# Designing a nanobody against a bacterial plasmid stabilization system protein

Target sequence: MAEFEIFFKESVWKDIKKIPKKDLRKILKKIENLSDEPRPPGCEKLTGQERYRLRQGRYRIVYSIQENELTVWIVKISHRKDIYR

Starting nanobody, numbered sequentially along its chain: DVQLVESGGGLVQPGGSLRLSCAASGFTFDVYYMGWFRQAPGKEREFIGSISDDGSKTFYAVSEKGRFTISRDNSKNTLYLQMNSLRPEDTAVYYCAAALQRRSSDNWRYWGQGTLVTVSS

Co-folded model of the target and the binder:
Amino acid sequence: MAEFEIFFKESVWKDIKKIPKKDLRKILKKIENLSDEPRPPGCEKLTGQERYRLRQGRYRIVYSIQENELTVWIVKISHRKDIYR
Amino acid sequence: DVQLVESGGGLVQPGGSLRLSCAASGFTFDVYYMGWFRQAPGKEREFIGSISDDGSKTFYAVSEKGRFTISRDNSKNTLYLQMNSLRPEDTAVYYCAAALQRRSSDNWRYWGQGTLVTVSS
């Protein structure tokens, strides 16, 4: 199986600080699974971008996949109510 | 704010044992992977191993040769490294570090200042 390396964009560290511990644990578990399957059931490709979105509870995880580098970059983690982010 | 503080280093004879501790504060310790690294004088920093957020999985560098054991106590926000059968080549500054994911060589976000281990022959 291909194994992808997970990276977090610097700005995501600010997103993480706002997330309650209980939700953060679930989000991080979902991100971990992207190492083995970067396009799991329920992921959505975002229009006009090489980016994907997953949901975890009330949160959205936006990420990109670099197939040739076997790399996933976490780009943004936001609450669903933040419709402009 | 965030602090990782290693302790337990010192002078030990070849064949001896040492337990290093890493006390964490200022972040949510139990959602992070924790890792141990070391750096001998004049050498690159070397990964020793890591442990998952809940302690259920450990990962060791191939060169480790089964002499080192990583553990953690999330109730005390503390990471441990048990080192056995120590050799002069284990002499180094030992660092703990924290990351959100195991498979992220560049995401070790927080680092301690290190504790010196000297194995004298």

All structures and outcomes here come from computed predictions, not from measurements of binding.

## Design 1

Problem: With the starting nanobody as the reference, what does Y32I+R103Y do?

Solution: It is expected to hurt badly. In the reference, Y32 in the CDR1 loop only grazes target W13, while R103 in CDR3 forms a salt bridge with target E3. Tyrosine cannot supply that positive charge, but the variant has no reliable modelled pose, and neither substitution can be blamed alone.

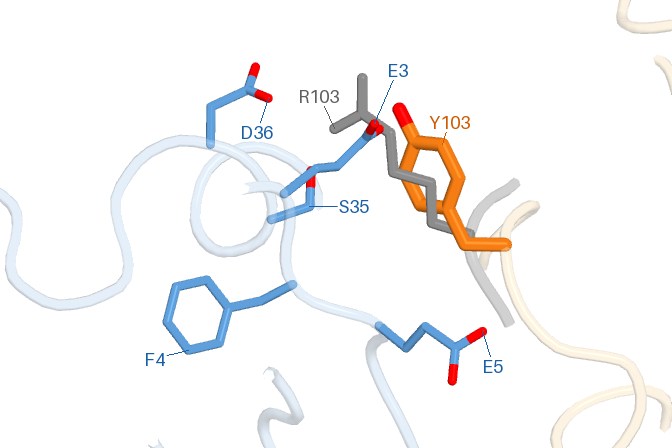
R103Y near target E3, F4, E5, S35 and D36, with the old side chain gray, the new one orange and target residues blue. Here and below, any dashes link polar atoms that lie close in one sampled model; a bond that most other predictions lack is treated as absent in the text.

## Design 2

Problem: How does D30I+L100V compare with the reference?

Solution: It comes out behind. Binder D30 pairs with target K21 and R25, and binder L100 rests against target F8, W13 and L28. The new contacts are uncertain, but isoleucine removes a charge, and the shorter valine may reach less of that hydrophobic patch.

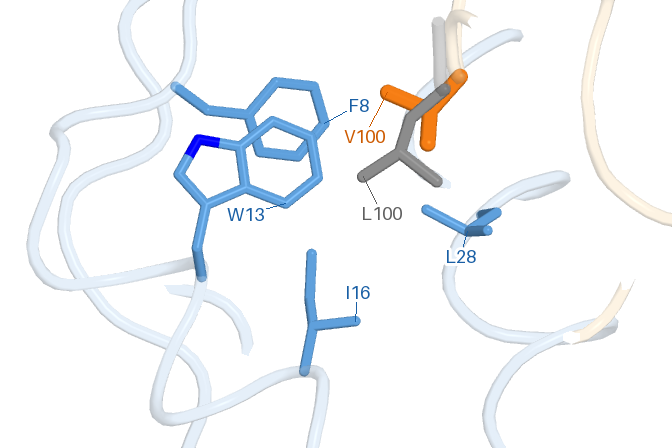
L100V beside target F8, W13, I16 and L28.

## Design 3

Problem: What follows from D106L+N107M in CDR3?

Solution: A large predicted loss follows. Binder D106 lies against target F7, and binder N107 hydrogen-bonds to the backbone of target I6, in a strand. The variant cannot be placed with confidence. Methionine lacks asparagine's amide, so losing that bond may contribute.

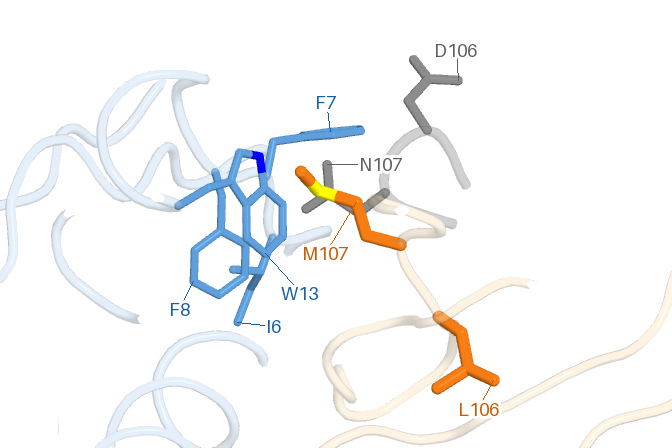
D106L+N107M with target I6, F7, F8 and W13.

## Design 4

Problem: Does Q101Y+R109L help or hurt?

Solution: It is predicted to be very harmful. Binder Q101 fits against target I6, F8 and E32 and hydrogen-bonds to the backbone of L28. Binder R109 forms a salt bridge with target E10 and leans on W13. No dependable pose emerges, but leucine cannot keep the salt bridge, and tyrosine may crowd glutamine's site.

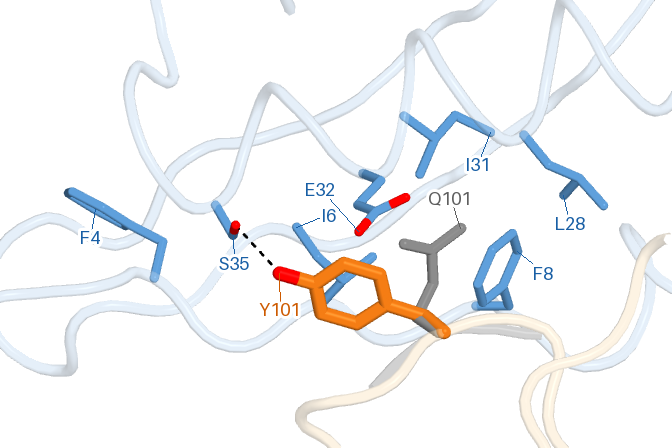
Q101Y among target F4, I6, F8, L28, I31, E32 and S35.

## Design 5

Problem: Q101L+N107I makes two CDR3 side chains hydrophobic. How does it fare?

Solution: The pair is expected to hurt. The original amides bond to the target backbone at L28 and I6, respectively, and neither new side chain can form hydrogen bonds. With the pose unresolved, it is unclear which change matters more.

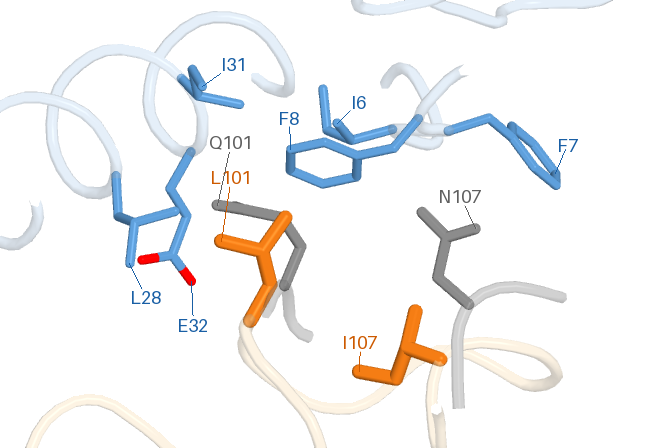
Q101L+N107I with target I6, F7, F8, L28, I31 and E32.

## Design 6

Problem: What is the effect of T28A+R109Y?

Solution: The result is a predicted loss. Binder T28, in CDR1, touches target K21, and alanine offers less surface there. Tyrosine might lie against target W13 as R109 does, but has no charge to pair with target E10. These are inferences, since the variant's placement is uncertain.

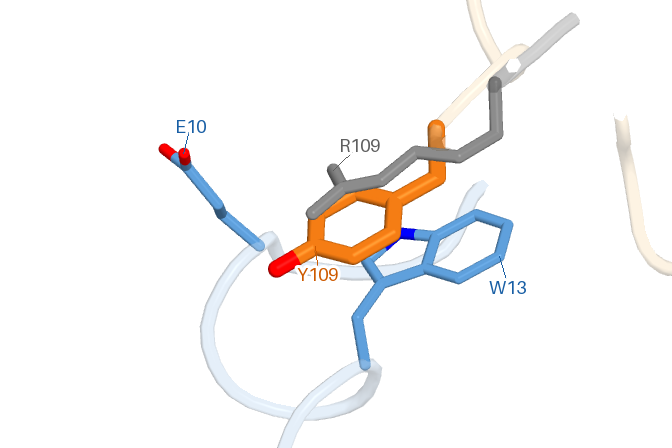
R109Y beside target E10 and W13.

## Design 7

Problem: Where does L100M+R109V stand against the reference?

Solution: It comes out far behind, with no trustworthy pose. Methionine stays hydrophobic but may fit target F8, W13 and L28 differently from branched leucine. Valine has neither arginine's charge for target E10 nor its length for lying along W13.

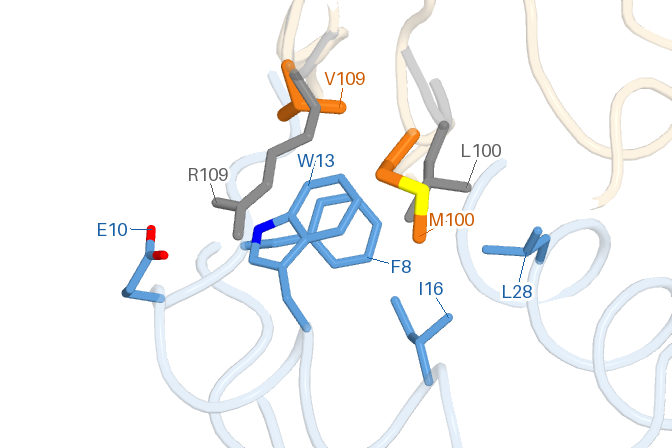
L100M+R109V laid onto the reference pose, with target F8, E10, W13, I16 and L28.

## Design 8

Problem: What happens with Q101N+D106F?

Solution: It is expected to hurt considerably. Asparagine keeps the amide of binder Q101 on a shorter stem, which may leave a polar group unpaired near target I6 and F8. Phenylalanine could in principle stack on target F7, which binder D106 touches, but there is no reliable pose to support this.

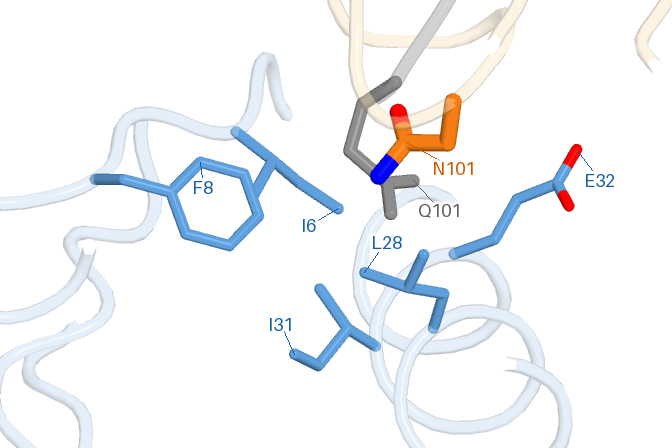
Q101N among target I6, F8, L28, I31 and E32.

## Design 9

Problem: Y32W+L100W introduces two tryptophans. What is the outcome?

Solution: The predicted loss is large. Binder Y32 only brushes target W13, while binder L100 already meets target F8, W13 and L28. Bulkier rings may overfill this area, although the new arrangement is unresolved.

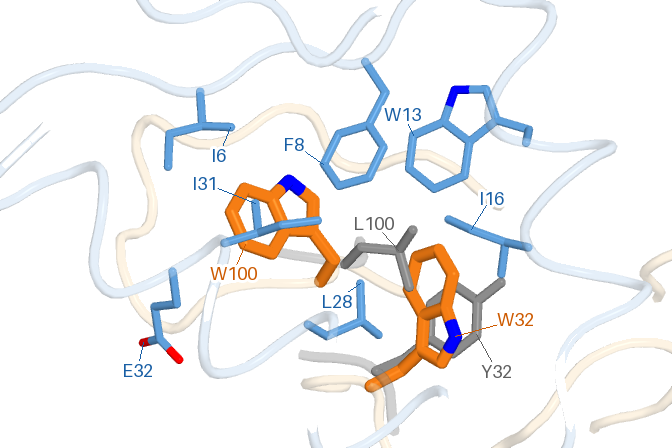
Y32W+L100W with target I6, F8, W13, I16, L28, I31 and E32.

## Design 10

Problem: How does the nanobody respond to S104R+N107Q?

Solution: The change is predicted to be harmful. Binder S104 and N107 both hydrogen-bond to the backbone of target I6. Such bonds need precise spacing, which longer side chains may upset even though they remain polar. The model gives no firm placement to check this.

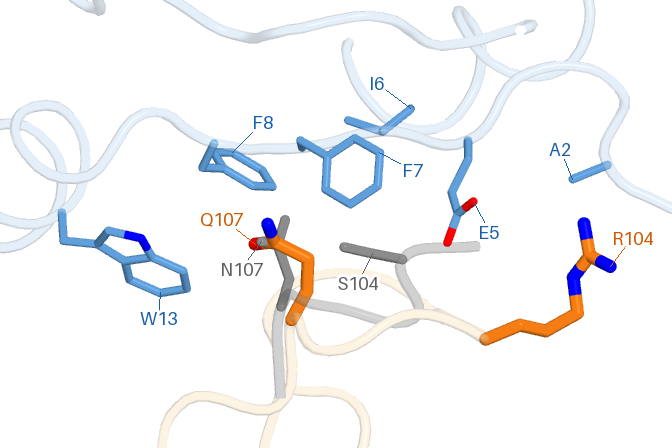
S104R+N107Q with target A2, E5, I6, F7, F8 and W13.

## Design 11

Problem: What does Y32V+R102K do?

Solution: It comes out behind in the prediction, without a settled pose. Binder Y32 has only a glancing contact with target W13, and binder R102 has no consistent target partner. The contacts do not explain this result.

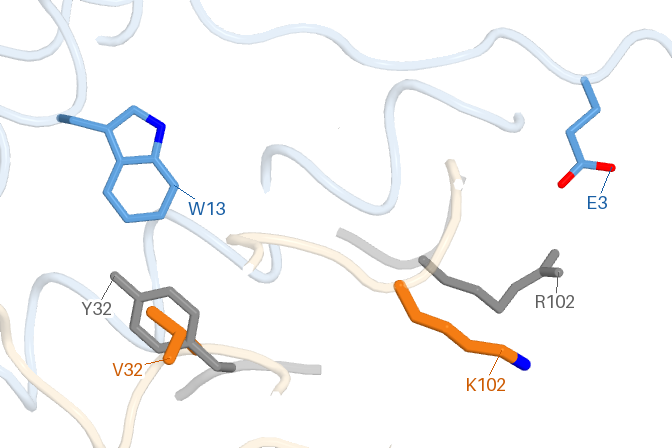
Y32V+R102K with target E3 and W13.

## Design 12

Problem: Is Y32D+D106P a gain or a loss?

Solution: It is a large predicted loss. Aspartate replaces an aromatic ring with a charge near target W13. Proline restricts the CDR3 backbone beside target F7, between the two binder residues that bond to target I6. Either could disturb a loop, but the variant's contacts cannot be assigned.

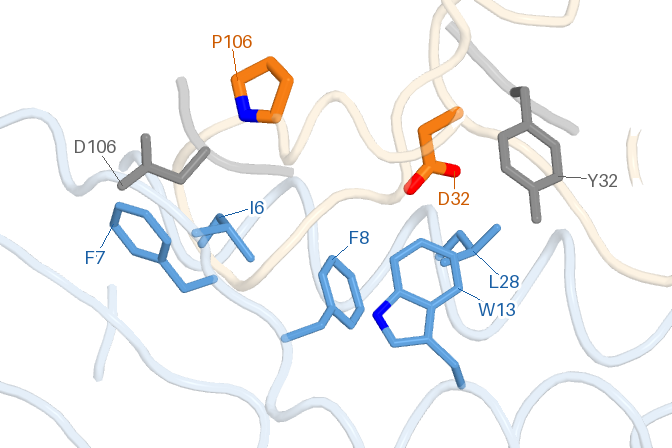
Y32D+D106P laid onto the reference pose, with target I6, F7, F8, W13 and L28.

## Design 13

Problem: How does V31L+R103T compare with the reference?

Solution: It comes out far ahead in the prediction, and both substitutions carry forward in the new reference. In CDR1, V31 touches R25 and L28 on a target helix, and the longer leucine keeps both while also reaching L24. In CDR3, T103 trades arginine's salt bridge with target E3 for a hydrogen bond to E5 on the target strand. Binder D106 loses its contact with target F7.

Fuller helix packing and a short polar partner for the strand may both contribute, but their effects cannot be separated.

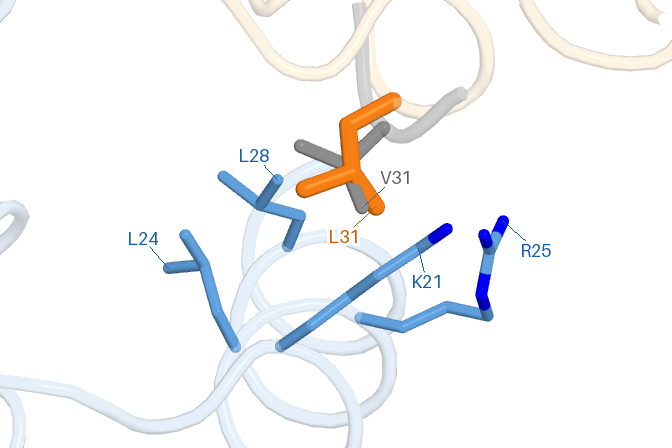
V31L beside target K21, L24, R25 and L28.

## Design 14

Problem: What is the effect of adding D30R+T103K to this reference?

Solution: It is predicted to be very harmful. Binder D30 forms salt bridges with target K21 and R25, so arginine there may be repelled. Lysine could pair with target E5, but may be too long to replace the hydrogen bond from binder T103. No dependable pose distinguishes these explanations.

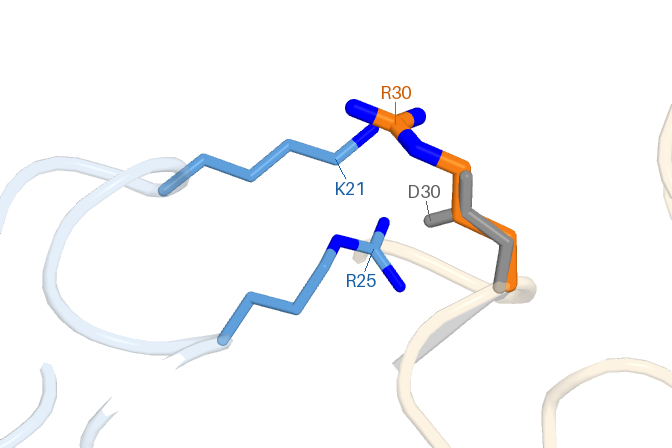
D30R laid onto the reference pose, with target K21 and R25.

## Design 15

Problem: Where does S105Y+N107I leave the design?

Solution: It falls far behind in the prediction. In the reference, binder S105 hydrogen-bonds to target E5, while binder N107 bonds to the backbone of target I6 and rests on F7. The new contacts are unknown, but a bulky ring and a nonpolar side chain may disrupt this set of bonds along the strand.

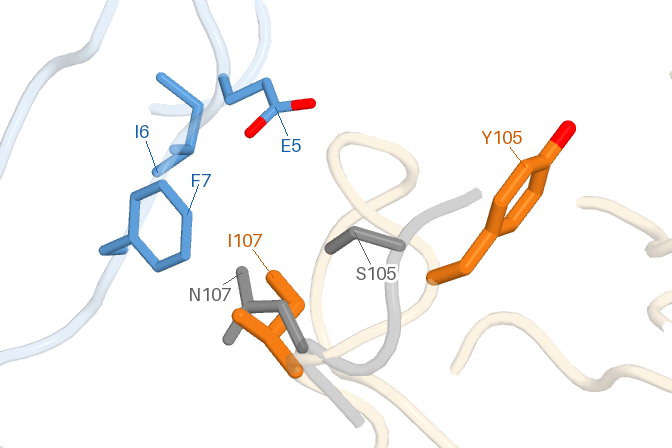
S105Y+N107I with target E5, I6 and F7.

## Design 16

Problem: What happens with D30W+Q101V?

Solution: The pair is expected to help and is kept in the new reference. Binder W30 gives up aspartate's salt bridges with target K21 and R25 and a backbone hydrogen bond to R25. It lies against both residues instead, plausibly because a broad aromatic ring suits their long, positively charged side chains. Binder V101 still touches target I6, F8 and E32, but loses glutamine's contact with I31 and its bond to the L28 backbone.

Elsewhere, binder D53 and D54 gain salt bridges with target K29 and R25, respectively. Binder R102 gains a backbone hydrogen bond to target E32 and loses the salt bridge with target E3 that it has in the previous reference. Binder L31 no longer touches target L24 or L28. The gain may reflect this wider rearrangement, and neither substitution can take sole credit.

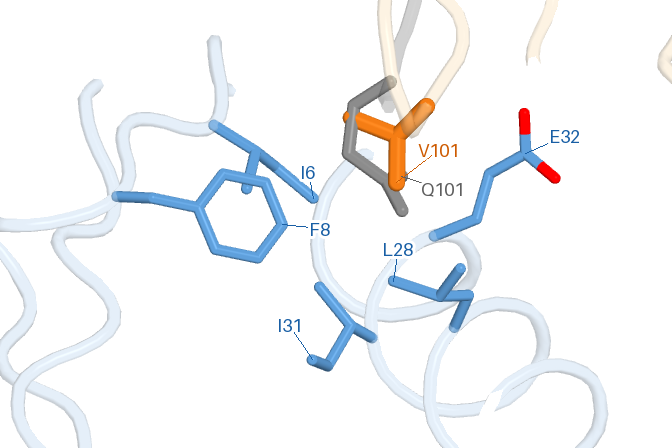
Q101V among target I6, F8, L28, I31 and E32.

## What this target wants from a binder

Design 16 is the best overall. It carries D30W+V31L+Q101V+T103 in place of R103, has a confidently modelled interface, and comes out far ahead of the start in the prediction.

Final sequence: DVQLVESGGGLVQPGGSLRLSCAASGFTFWLYYMGWFRQAPGKEREFIGSISDDGSKTFYAVSEKGRFTISRDNSKNTLYLQMNSLRPEDTAVYYCAAALVRTSSDNWRYWGQGTLVTVSS

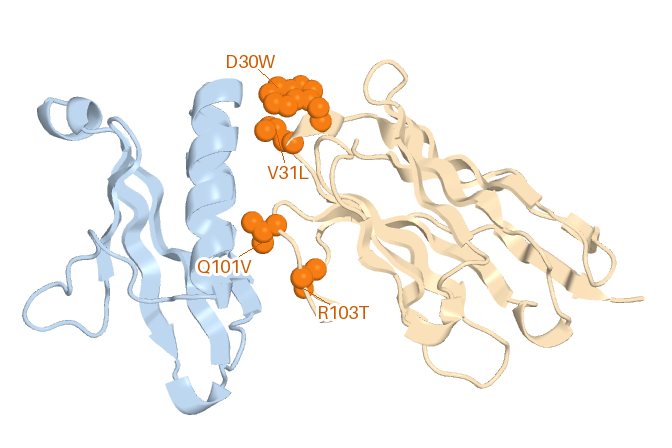
The final complex, with the target pale blue, the binder pale orange and side chains that differ from the start as orange spheres.

The predictions favor modestly sized hydrophobic residues where the target's strand and helices meet: binder L100 against target F8, W13 and L28, and binder V101 against target I6 and F8. Around target K21 and R25, they favor broad packing from binder W30 and L31, supported by T28. Acidic D53 and D54 in CDR2 complement target R25 and K29, and binder Y33 hydrogen-bonds to target E32.

Along the strand, the favored side chains are short and polar. Binder T103, S104, S105 and N107 all bond to target E5, and N107 also holds the backbone of target I6. Binder R109 supplies both a positive charge for target E10 and a long side chain for W13.

The predictions disfavor designs that replace binder Y32, L100, D106, N107 or R109, put arginine at 30, or place bulky side chains at 101, 104 or 105. Because every substitution is tested with a partner, these preferences describe combinations more securely than single positions.